The target was a putative lipoprotein from Pseudomonas fluorescens.

Target sequence: MSNTLFRTLALSSPLVLASCTTAAPTASTPVASKAIEAFVDICLKTAPSFAGSAEAAKRFGINDLQDMGFTRIGFTADKNLSVQLSEKECVVTTPEQPDDSLTRQLLSAAQTYSQTPVADRVPSKVRIQDNNFILQHDRNGGEAYVLLRNK

Starting minibinder sequence: SKKEELEAILKALEKMLEEDPDDERVRRHIMFAKALIKKIDEGGPDEDILEITEYLFGPNAPHPYPFPKGVLQ

Here is the predicted structure of the unmutated complex.
Amino acid sequence: MSNTLFRTLALSSPLVLASCTTAAPTASTPVASKAIEAFVDICLKTAPSFAGSAEAAKRFGINDLQDMGFTRIGFTADKNLSVQLSEKECVVTTPEQPDDSLTRQLLSAAQTYSQTPVADRVPSKVRIQDNNFILQHDRNGGEAYVLLRNK
Amino acid sequence: SKKEELEAILKALEKMLEEDPDDERVRRHIMFAKALIKKIDEGGPDEDILEITEYLFGPNAPHPYPFPKGVLQ
Repeated sequence: MSNTLFRTLALSSPLVLASCTTAAPTASTPVASKAIEAFVDICLKTAPSFAGSAEAAKRFGINDLQDMGFTRIGFTADKNLSVQLSEKECVVTTPEQPDDSLTRQLLSAAQTYSQTPVADRVPSKVRIQDNNFILQHDRNGGEAYVLLRNK
Repeated sequence: SKKEELEAILKALEKMLEEDPDDERVRRHIMFAKALIKKIDEGGPDEDILEITEYLFGPNAPHPYPFPKGVLQ
């Protein structure tokens, strides 16, 4: 899955063969499913102000946020889920997950809250309750789901 | 000491930023390192600060250097 780029250039037939033999959706791991659910509840539902995000984080086991000045940070006891909160930014993180569908799941979840169409890639712009944000999924060194105010 | 470790990390990060001044991930980690050093200086290490330090910079961090790329052009 990894380093093999076998997107098989020969599958040009969209009818019968390729796209129709359809990759079944990859099942999410429990941590990955929890992370996107947490991002929805902590970040998307509390945008644009992120008021209530700390309370939402408690439902995921993040009970104490430490103030670092530029952000507040907290994590579950097992450190498998964290949150970073500021006036302009809401971030949920996990360790790296081997699930290629996570970005798509994030984009699909964001469509429920965006007033404008969400692109099929990250980074992308979303508009929530009349405020513009950047939606990002950073997979470098882990999974970071980001909602950042953009103007 | 943990402060000495953070100061070494901060120095390495600042050198990385000199080589690529627009690296938002390095800049964010510099902000965390500085904040942790300040908290240690203000009251010495406490359990929560030590846990955050290990989470972000420790050798067993579950996702070392998790960075949001939050800034887009």

All complex structures were predicted, and all effects on binding were computed from them rather than measured.

Trial 1 introduced Thr53→Ile/Tyr65→Trp/Gly70→Ser into the starting binder and gave a predicted gain. None of these positions made lasting contact with the target before or after, so direct contacts did not explain the result. The binder settled differently, bringing its Arg25 against target Gly141 and drawing its Ile52 away from target Ile73. The variant became the baseline, the best design so far and the parent of the next trial.

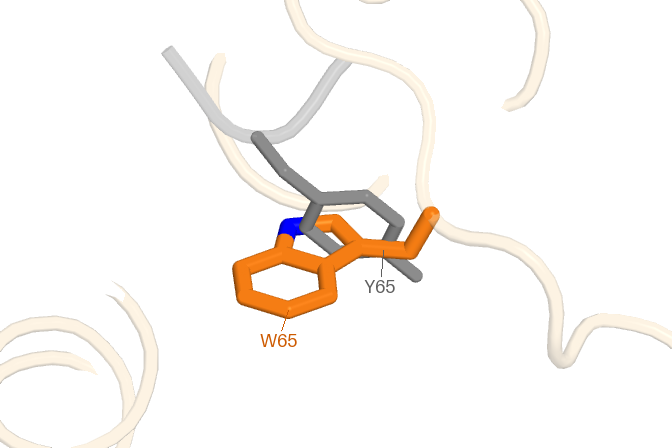
Tyr65→Trp is shown with the old binder overlaid on the new pose, the old side chain in gray and the new in orange; target residues, blue in close-ups, are too distant to appear. Dashes in these pictures mark polar contacts in a single prediction; the text follows the consensus of the predictions, so the two can differ.

In trial 2, Glu51→Asp/Ile52→Lys/Leu56→Asp, all in helix 3, was predicted to impair binding. Binder Glu51 had formed a salt bridge with target Lys79, whereas the shorter Asp made a backbone hydrogen bond to it. Lys52 lay against target Phe75 and Lys79, giving up the contact of Ile52 with Gln66, and Asp56 lost the light touch of Leu56 on target Ile73. Placing charges beside the nonpolar Ile73 and Phe75 may have been unfavorable. The baseline was retained.

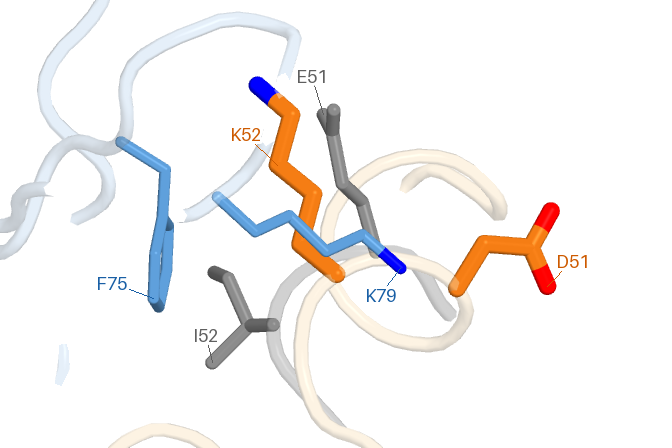
Ile52→Lys and Glu51→Asp are shown with target Phe75 and Lys79, the old binder overlaid on the new pose.

Trial 3, Asp48→Asn/Trp65→His, outperformed the baseline in silico. Binder Asn48 stayed against target Gln66 without the hydrogen bond Asp had made. In the loop after helix 3, where Trp65 had been unengaged, His65 hydrogen-bonded to target Glu89 and rested on Val91, Ala144 and Val146. A compact ring with polar nitrogens plausibly suited this mixed surface. The binder also moved, pairing its Arg25 with target Asp138 and bringing Ile52 and Leu56 onto target Ile73. Both substitutions were carried forward, their contributions unresolved.

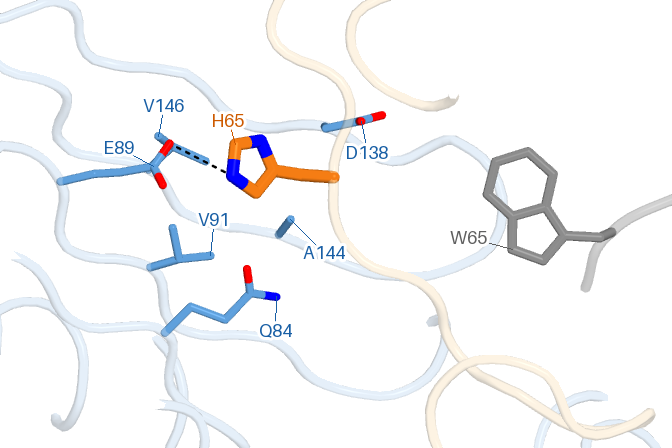
Trp65→His is shown with target Gln84, Glu89, Val91, Asp138, Ala144 and Val146, the old binder overlaid on the new pose.

Trial 4 tested Phe32→Ile/Ile52→Tyr and produced a large predicted loss. In the baseline, binder Phe32 in helix 2 lay among target Met68, Phe70, Thr71, Ile73 and Gln84, while Ile52 met Gln66, Ile73 and Phe75. The variant could not be placed reliably on the target and was discarded. Removing the aromatic ring may have underfilled one site, or the bulky Tyr may have crowded its neighbor.

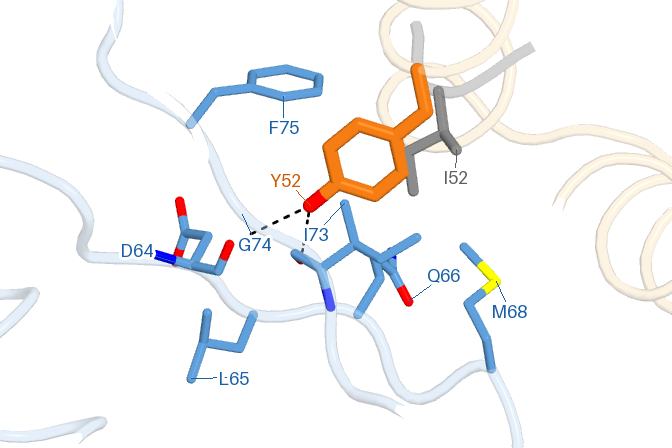
Ile52→Tyr is shown with target Asp64, Leu65, Gln66, Met68, Ile73, Gly74 and Phe75.

With His63→Gln/Pro66→His in trial 5, predicted binding was essentially unchanged. Binder His63 had only grazed target Asn140 and Gly141, and Gln63 likewise brushed Gly141. His66 lost the contact that binder Pro66 had made with target Asp138. These loop contacts seemed to contribute little in this arrangement, and the baseline was kept.

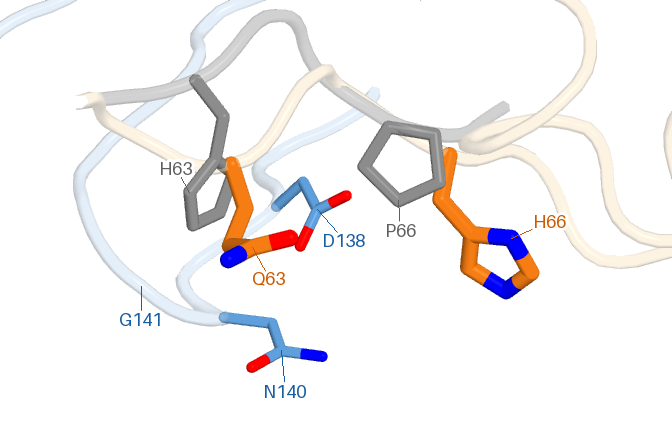
His63→Gln and Pro66→His are shown with target Asp138, Asn140 and Gly141.

The single substitution Lys39→Leu in trial 6 was expected to reduce affinity sharply. Binder Lys39, in helix 2, had hydrogen-bonded to the backbone of target Asp67 and lain along Met68. Leu could offer a nonpolar surface to Met68 but had neither the amino group nor the positive charge, and no dependable complex emerged. This suggested that the polar tip of Lys39 helped anchor the helix, and Lys was retained.

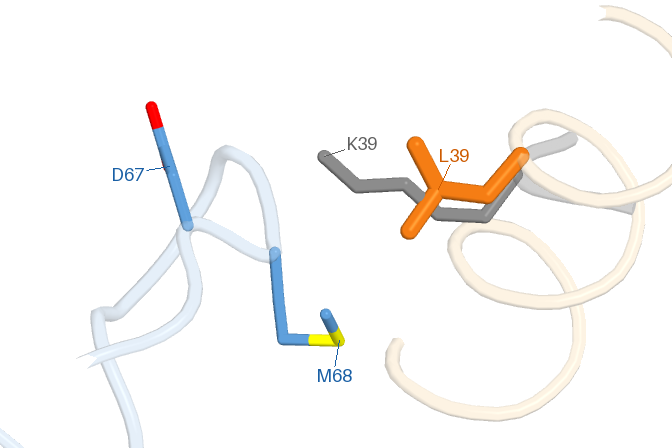
Lys39→Leu is shown with target Asp67 and Met68, the variant overlaid on the earlier design's pose.

In trial 7, Arg28→His/Phe32→Ala fell far short of the baseline in silico. Binder Arg28 had rested on target Phe70, hydrogen-bonded to Gln84 and formed a salt bridge with Glu89. His is shorter and mostly neutral, while Ala leaves almost none of the surface that Phe32 had supplied. Either change could have accounted for the uncertain placement of the variant, and neither was kept.

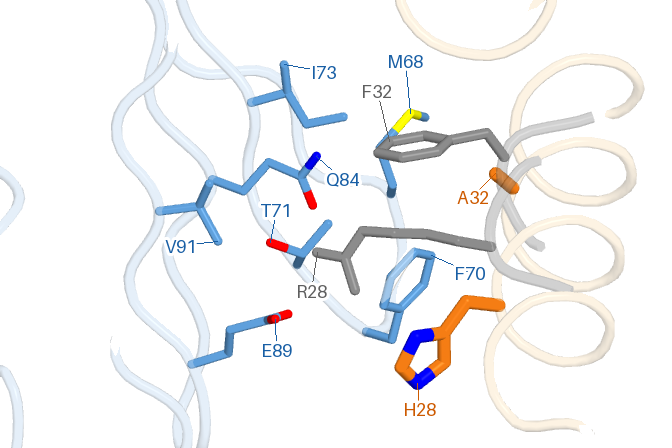
Phe32→Ala and Arg28→His are shown with target Met68, Phe70, Thr71, Ile73, Gln84, Glu89 and Val91.

Trial 8 reversed a charge with Glu51→Lys, which was predicted to improve binding. Binder Glu51 had contacted target Phe75 and formed a salt bridge with Lys79, whereas Lys51 merely skimmed Phe75. As the binder repositioned, its Pro62 reached target Lys79 and its His63 reached Thr93, although Ile52 left Phe75. The salt bridge was evidently dispensable, and the benefit may have come from the reseated loop. This variant became the baseline.

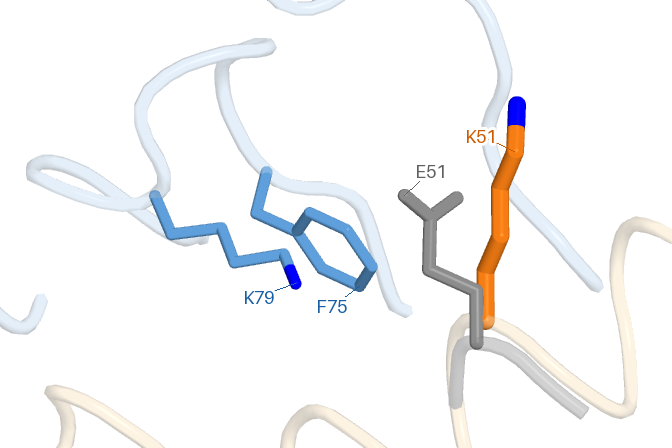
Glu51→Lys is shown with target Phe75 and Lys79.

Phe32→Val/Leu56→Phe, in trial 9, brought a large predicted loss. Binder Val32 retained only faint contact with target Phe70 and Ile73 and no longer reached Met68, Thr71 or Gln84. Phe56 met target Ile73 as Leu had, and binder Asn48 parted from target Gln66. The added ring in helix 3 apparently did not compensate for the ring removed from helix 2, and the pair was rejected.

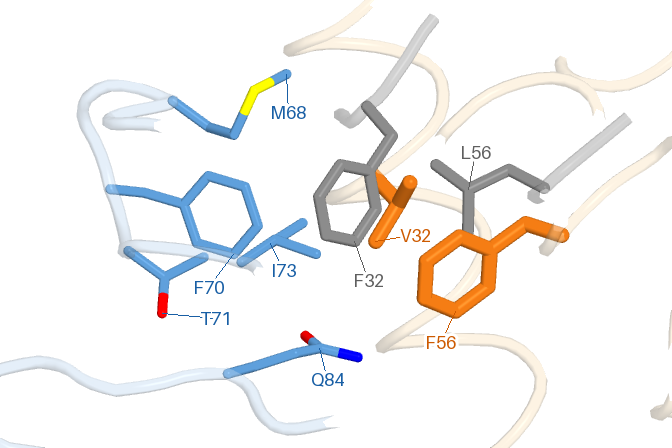
Phe32→Val and Leu56→Phe are shown with target Met68, Phe70, Thr71, Ile73 and Gln84.

Trial 10, Phe32→Leu/His63→Ser, was also predicted to impair binding severely. Binder Leu32 held only target Phe70, and Ser63 exchanged the contact of His63 with target Thr93 for marginal ones with Gly141 and Gly142. Helix 3 was displaced, its Ile52 and Leu56 both leaving target Ile73. Even a sizable aliphatic side chain seemed unable to replace the broad, flat ring at position 32, although Ser63 may have shared the blame. The baseline stood.

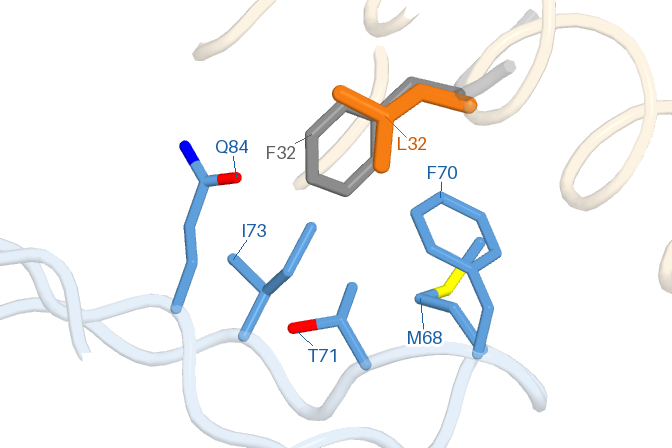
Phe32→Leu is shown with target Met68, Phe70, Thr71, Ile73 and Gln84.

In trial 11, Arg25→Met/Ala35→Leu in helix 2 greatly underperformed in silico. Binder Arg25 had formed a salt bridge with target Asp138 and a hydrogen bond to the Asn140 backbone, neither of which Met could reproduce. Binder Ala35 had sat against target Met68, where there may have been no room for Leu. The model gave no trustworthy binding mode, and both substitutions were dropped.

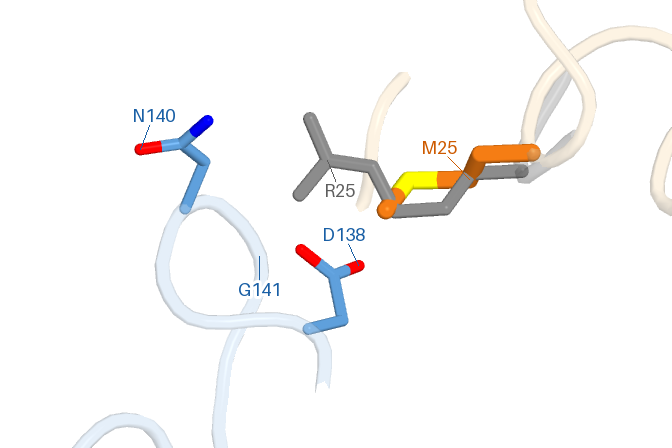
Arg25→Met is shown with target Asp138, Asn140 and Gly141, the variant overlaid on the earlier design's pose.

For Ile49→Leu/Lys51→Leu in trial 12, a steep reduction in affinity was expected. Binder position 49 remained at the fringe of target Met68, while Leu51 made fuller contact with target Phe75 and Lys79 than Lys had. However, the binder moved, its Tyr55 and Pro62 left target Lys79, and its Arg25 lost the salt bridge to target Asp138. Local packing appeared to come at the expense of the wider fit, and the variant was set aside.

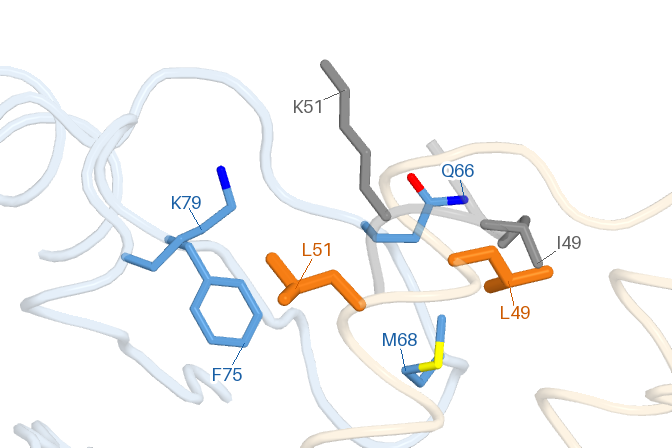
Lys51→Leu and Ile49→Leu are shown with target Gln66, Met68, Phe75 and Lys79.

Trial 13 combined Lys39→Glu/Leu56→Ile, with a large predicted loss. Glu could not donate the hydrogen bond that binder Lys39 had made to the backbone of target Asp67, and it brought a negative charge toward that acidic residue. The change at binder position 56, beside target Ile73, was more conservative. No credible complex was obtained, consistent with the need for Lys39 inferred from trial 6, and the baseline was unchanged.

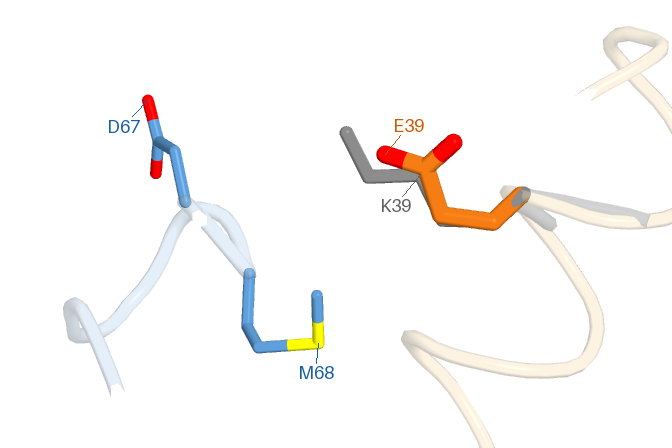
Lys39→Glu is shown with target Asp67 and Met68, the variant overlaid on the earlier design's pose.

In trial 14, Gly43→Lys/Pro64→Arg was expected to enhance affinity. Binder position 43 stayed clear of the target. Binder Pro64 had rested on target Gly141 and Gly142, whereas Arg64 formed a salt bridge with Glu96 and a backbone-to-backbone hydrogen bond with Gly141. Unlike Pro, Arg has a free backbone NH and a long cationic side chain, which probably suited this site, though an indirect effect of Lys43 was not excluded. Both entered the baseline.

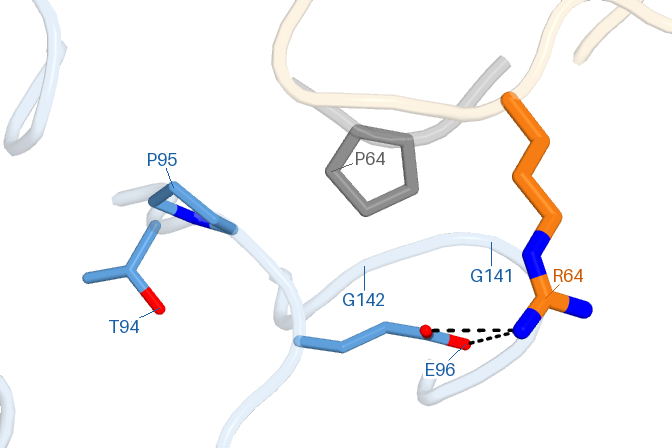
Pro64→Arg is shown with target Thr94, Pro95, Glu96, Gly141 and Gly142.

Trial 15, Ile52→Val/Tyr55→Ser, yielded a predicted gain. Binder Val52 preserved the contacts with target Gln66 and Ile73. Ser55 stayed against target Phe75 and Lys79 and hydrogen-bonded to Lys79, replacing the bond from Tyr55 to target Ser82. Binder Pro62 and His63 also engaged target Lys79, and binder Asp23 gained a hydrogen bond to target Asn140. The smaller side chains may have let the binder seat more closely, and both were carried forward.

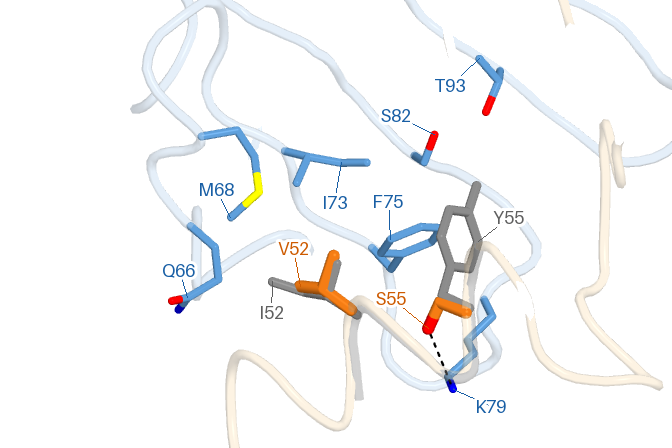
Tyr55→Ser and Ile52→Val are shown with target Gln66, Met68, Ile73, Phe75, Lys79, Ser82 and Thr93.

Arg28→Met/Lys39→Tyr/Asn48→Ser, in trial 16, was predicted to impair binding greatly. The substitutions removed the binder groups that had bonded to target Gln84, Glu89 and the Asp67 backbone, and shortened the side chain facing target Gln66. The variant had no well-defined position on the target and was rejected. Losing both cationic anchors of helix 2 at once was a likely cause.

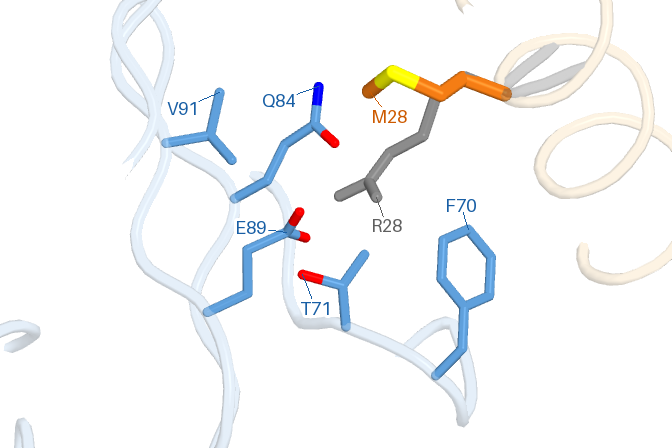
Arg28→Met is shown with target Phe70, Thr71, Gln84, Glu89 and Val91, the variant overlaid on the earlier design's pose.

In trial 17, Arg25→Ala/Asn48→Leu underperformed by a wide margin in silico. Binder Arg25 had lain against target Asn140 and hydrogen-bonded to it, whereas Ala25 did not reach the target. Binder Asp23 also lost its bond to Asn140 as the complex rearranged. Because Leu48 kept the contact with target Gln66, release of the Asn140 loop was the more apparent explanation. Neither substitution was adopted.

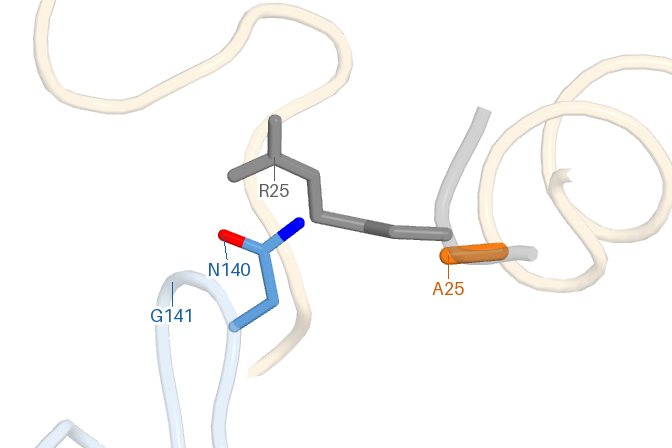
Arg25→Ala is shown with target Asn140 and Gly141.

Trial 18 tested Met31→Arg/Arg64→Ile and resulted in a large predicted loss. Binder position 31 contacted target Phe70 with either residue. In this baseline, binder Arg64 had formed a salt bridge with target Asp138, bonded to the backbones of Asn140 and Gly141, and rested on Thr93, Gly142 and Ala144. Ile64 only brushed target Gln84 and Thr93, and binder Asp23 and Ser55 lost their hydrogen bonds as well. Loss of the Arg64 network probably dominated, and the baseline was retained.

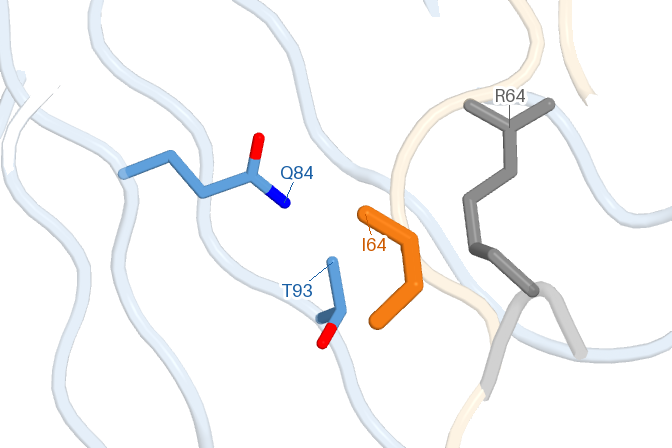
Arg64→Ile is shown with target Gln84 and Thr93, the old binder overlaid on the new pose.

The best design was that of trial 15, which far outperformed the starting binder in silico and had a confidently predicted interface. It carried Gly43→Lys/Asp48→Asn/Glu51→Lys/Ile52→Val/Thr53→Ile/Tyr55→Ser/Pro64→Arg/Tyr65→His/Gly70→Ser.

Final sequence: SKKEELEAILKALEKMLEEDPDDERVRRHIMFAKALIKKIDEKGPDENILKVIESLFGPNAPHRHPFPKSVLQ

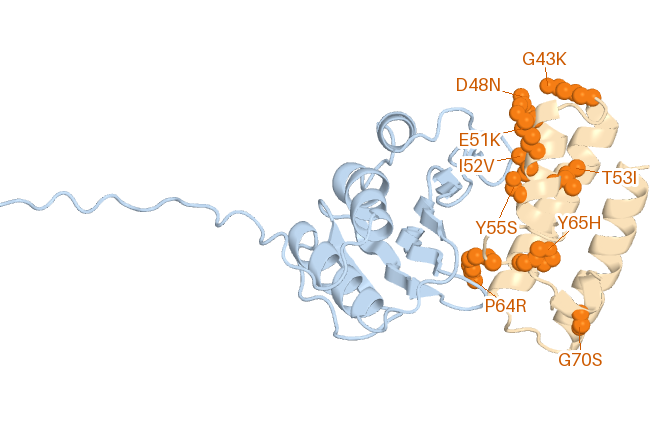
The final complex is shown with the target in pale blue, the binder in pale orange and the side chains that differ from the start as orange spheres.

Overall, the predictions favored an aromatic ring at binder position 32, set among target Met68, Phe70 and Ile73 and flanked by binder Met31, Ala35 and Leu36. Around this core they favored long cationic side chains: Arg28 for target Gln84 and Glu89, Lys39 for the Asp67 backbone, and Arg25 and Arg64 for the stretch from Asp138 to Gly142. Only Lys39 among these was tested alone. In helix 3, the preferred binder residues were the nonpolar Val52 and Leu56 over target Ile73 and a small, polar Ser55 beside target Lys79, which the binder's Pro62 and His63 also engaged. Binder Lys51 and His65 accompanied predicted gains but were not among the main contacts of the final model. The predictions argued against aliphatic replacements for Phe32, removal of the cationic anchors, charges at binder positions 52 and 56, and new local contacts that displaced the rest of the interface.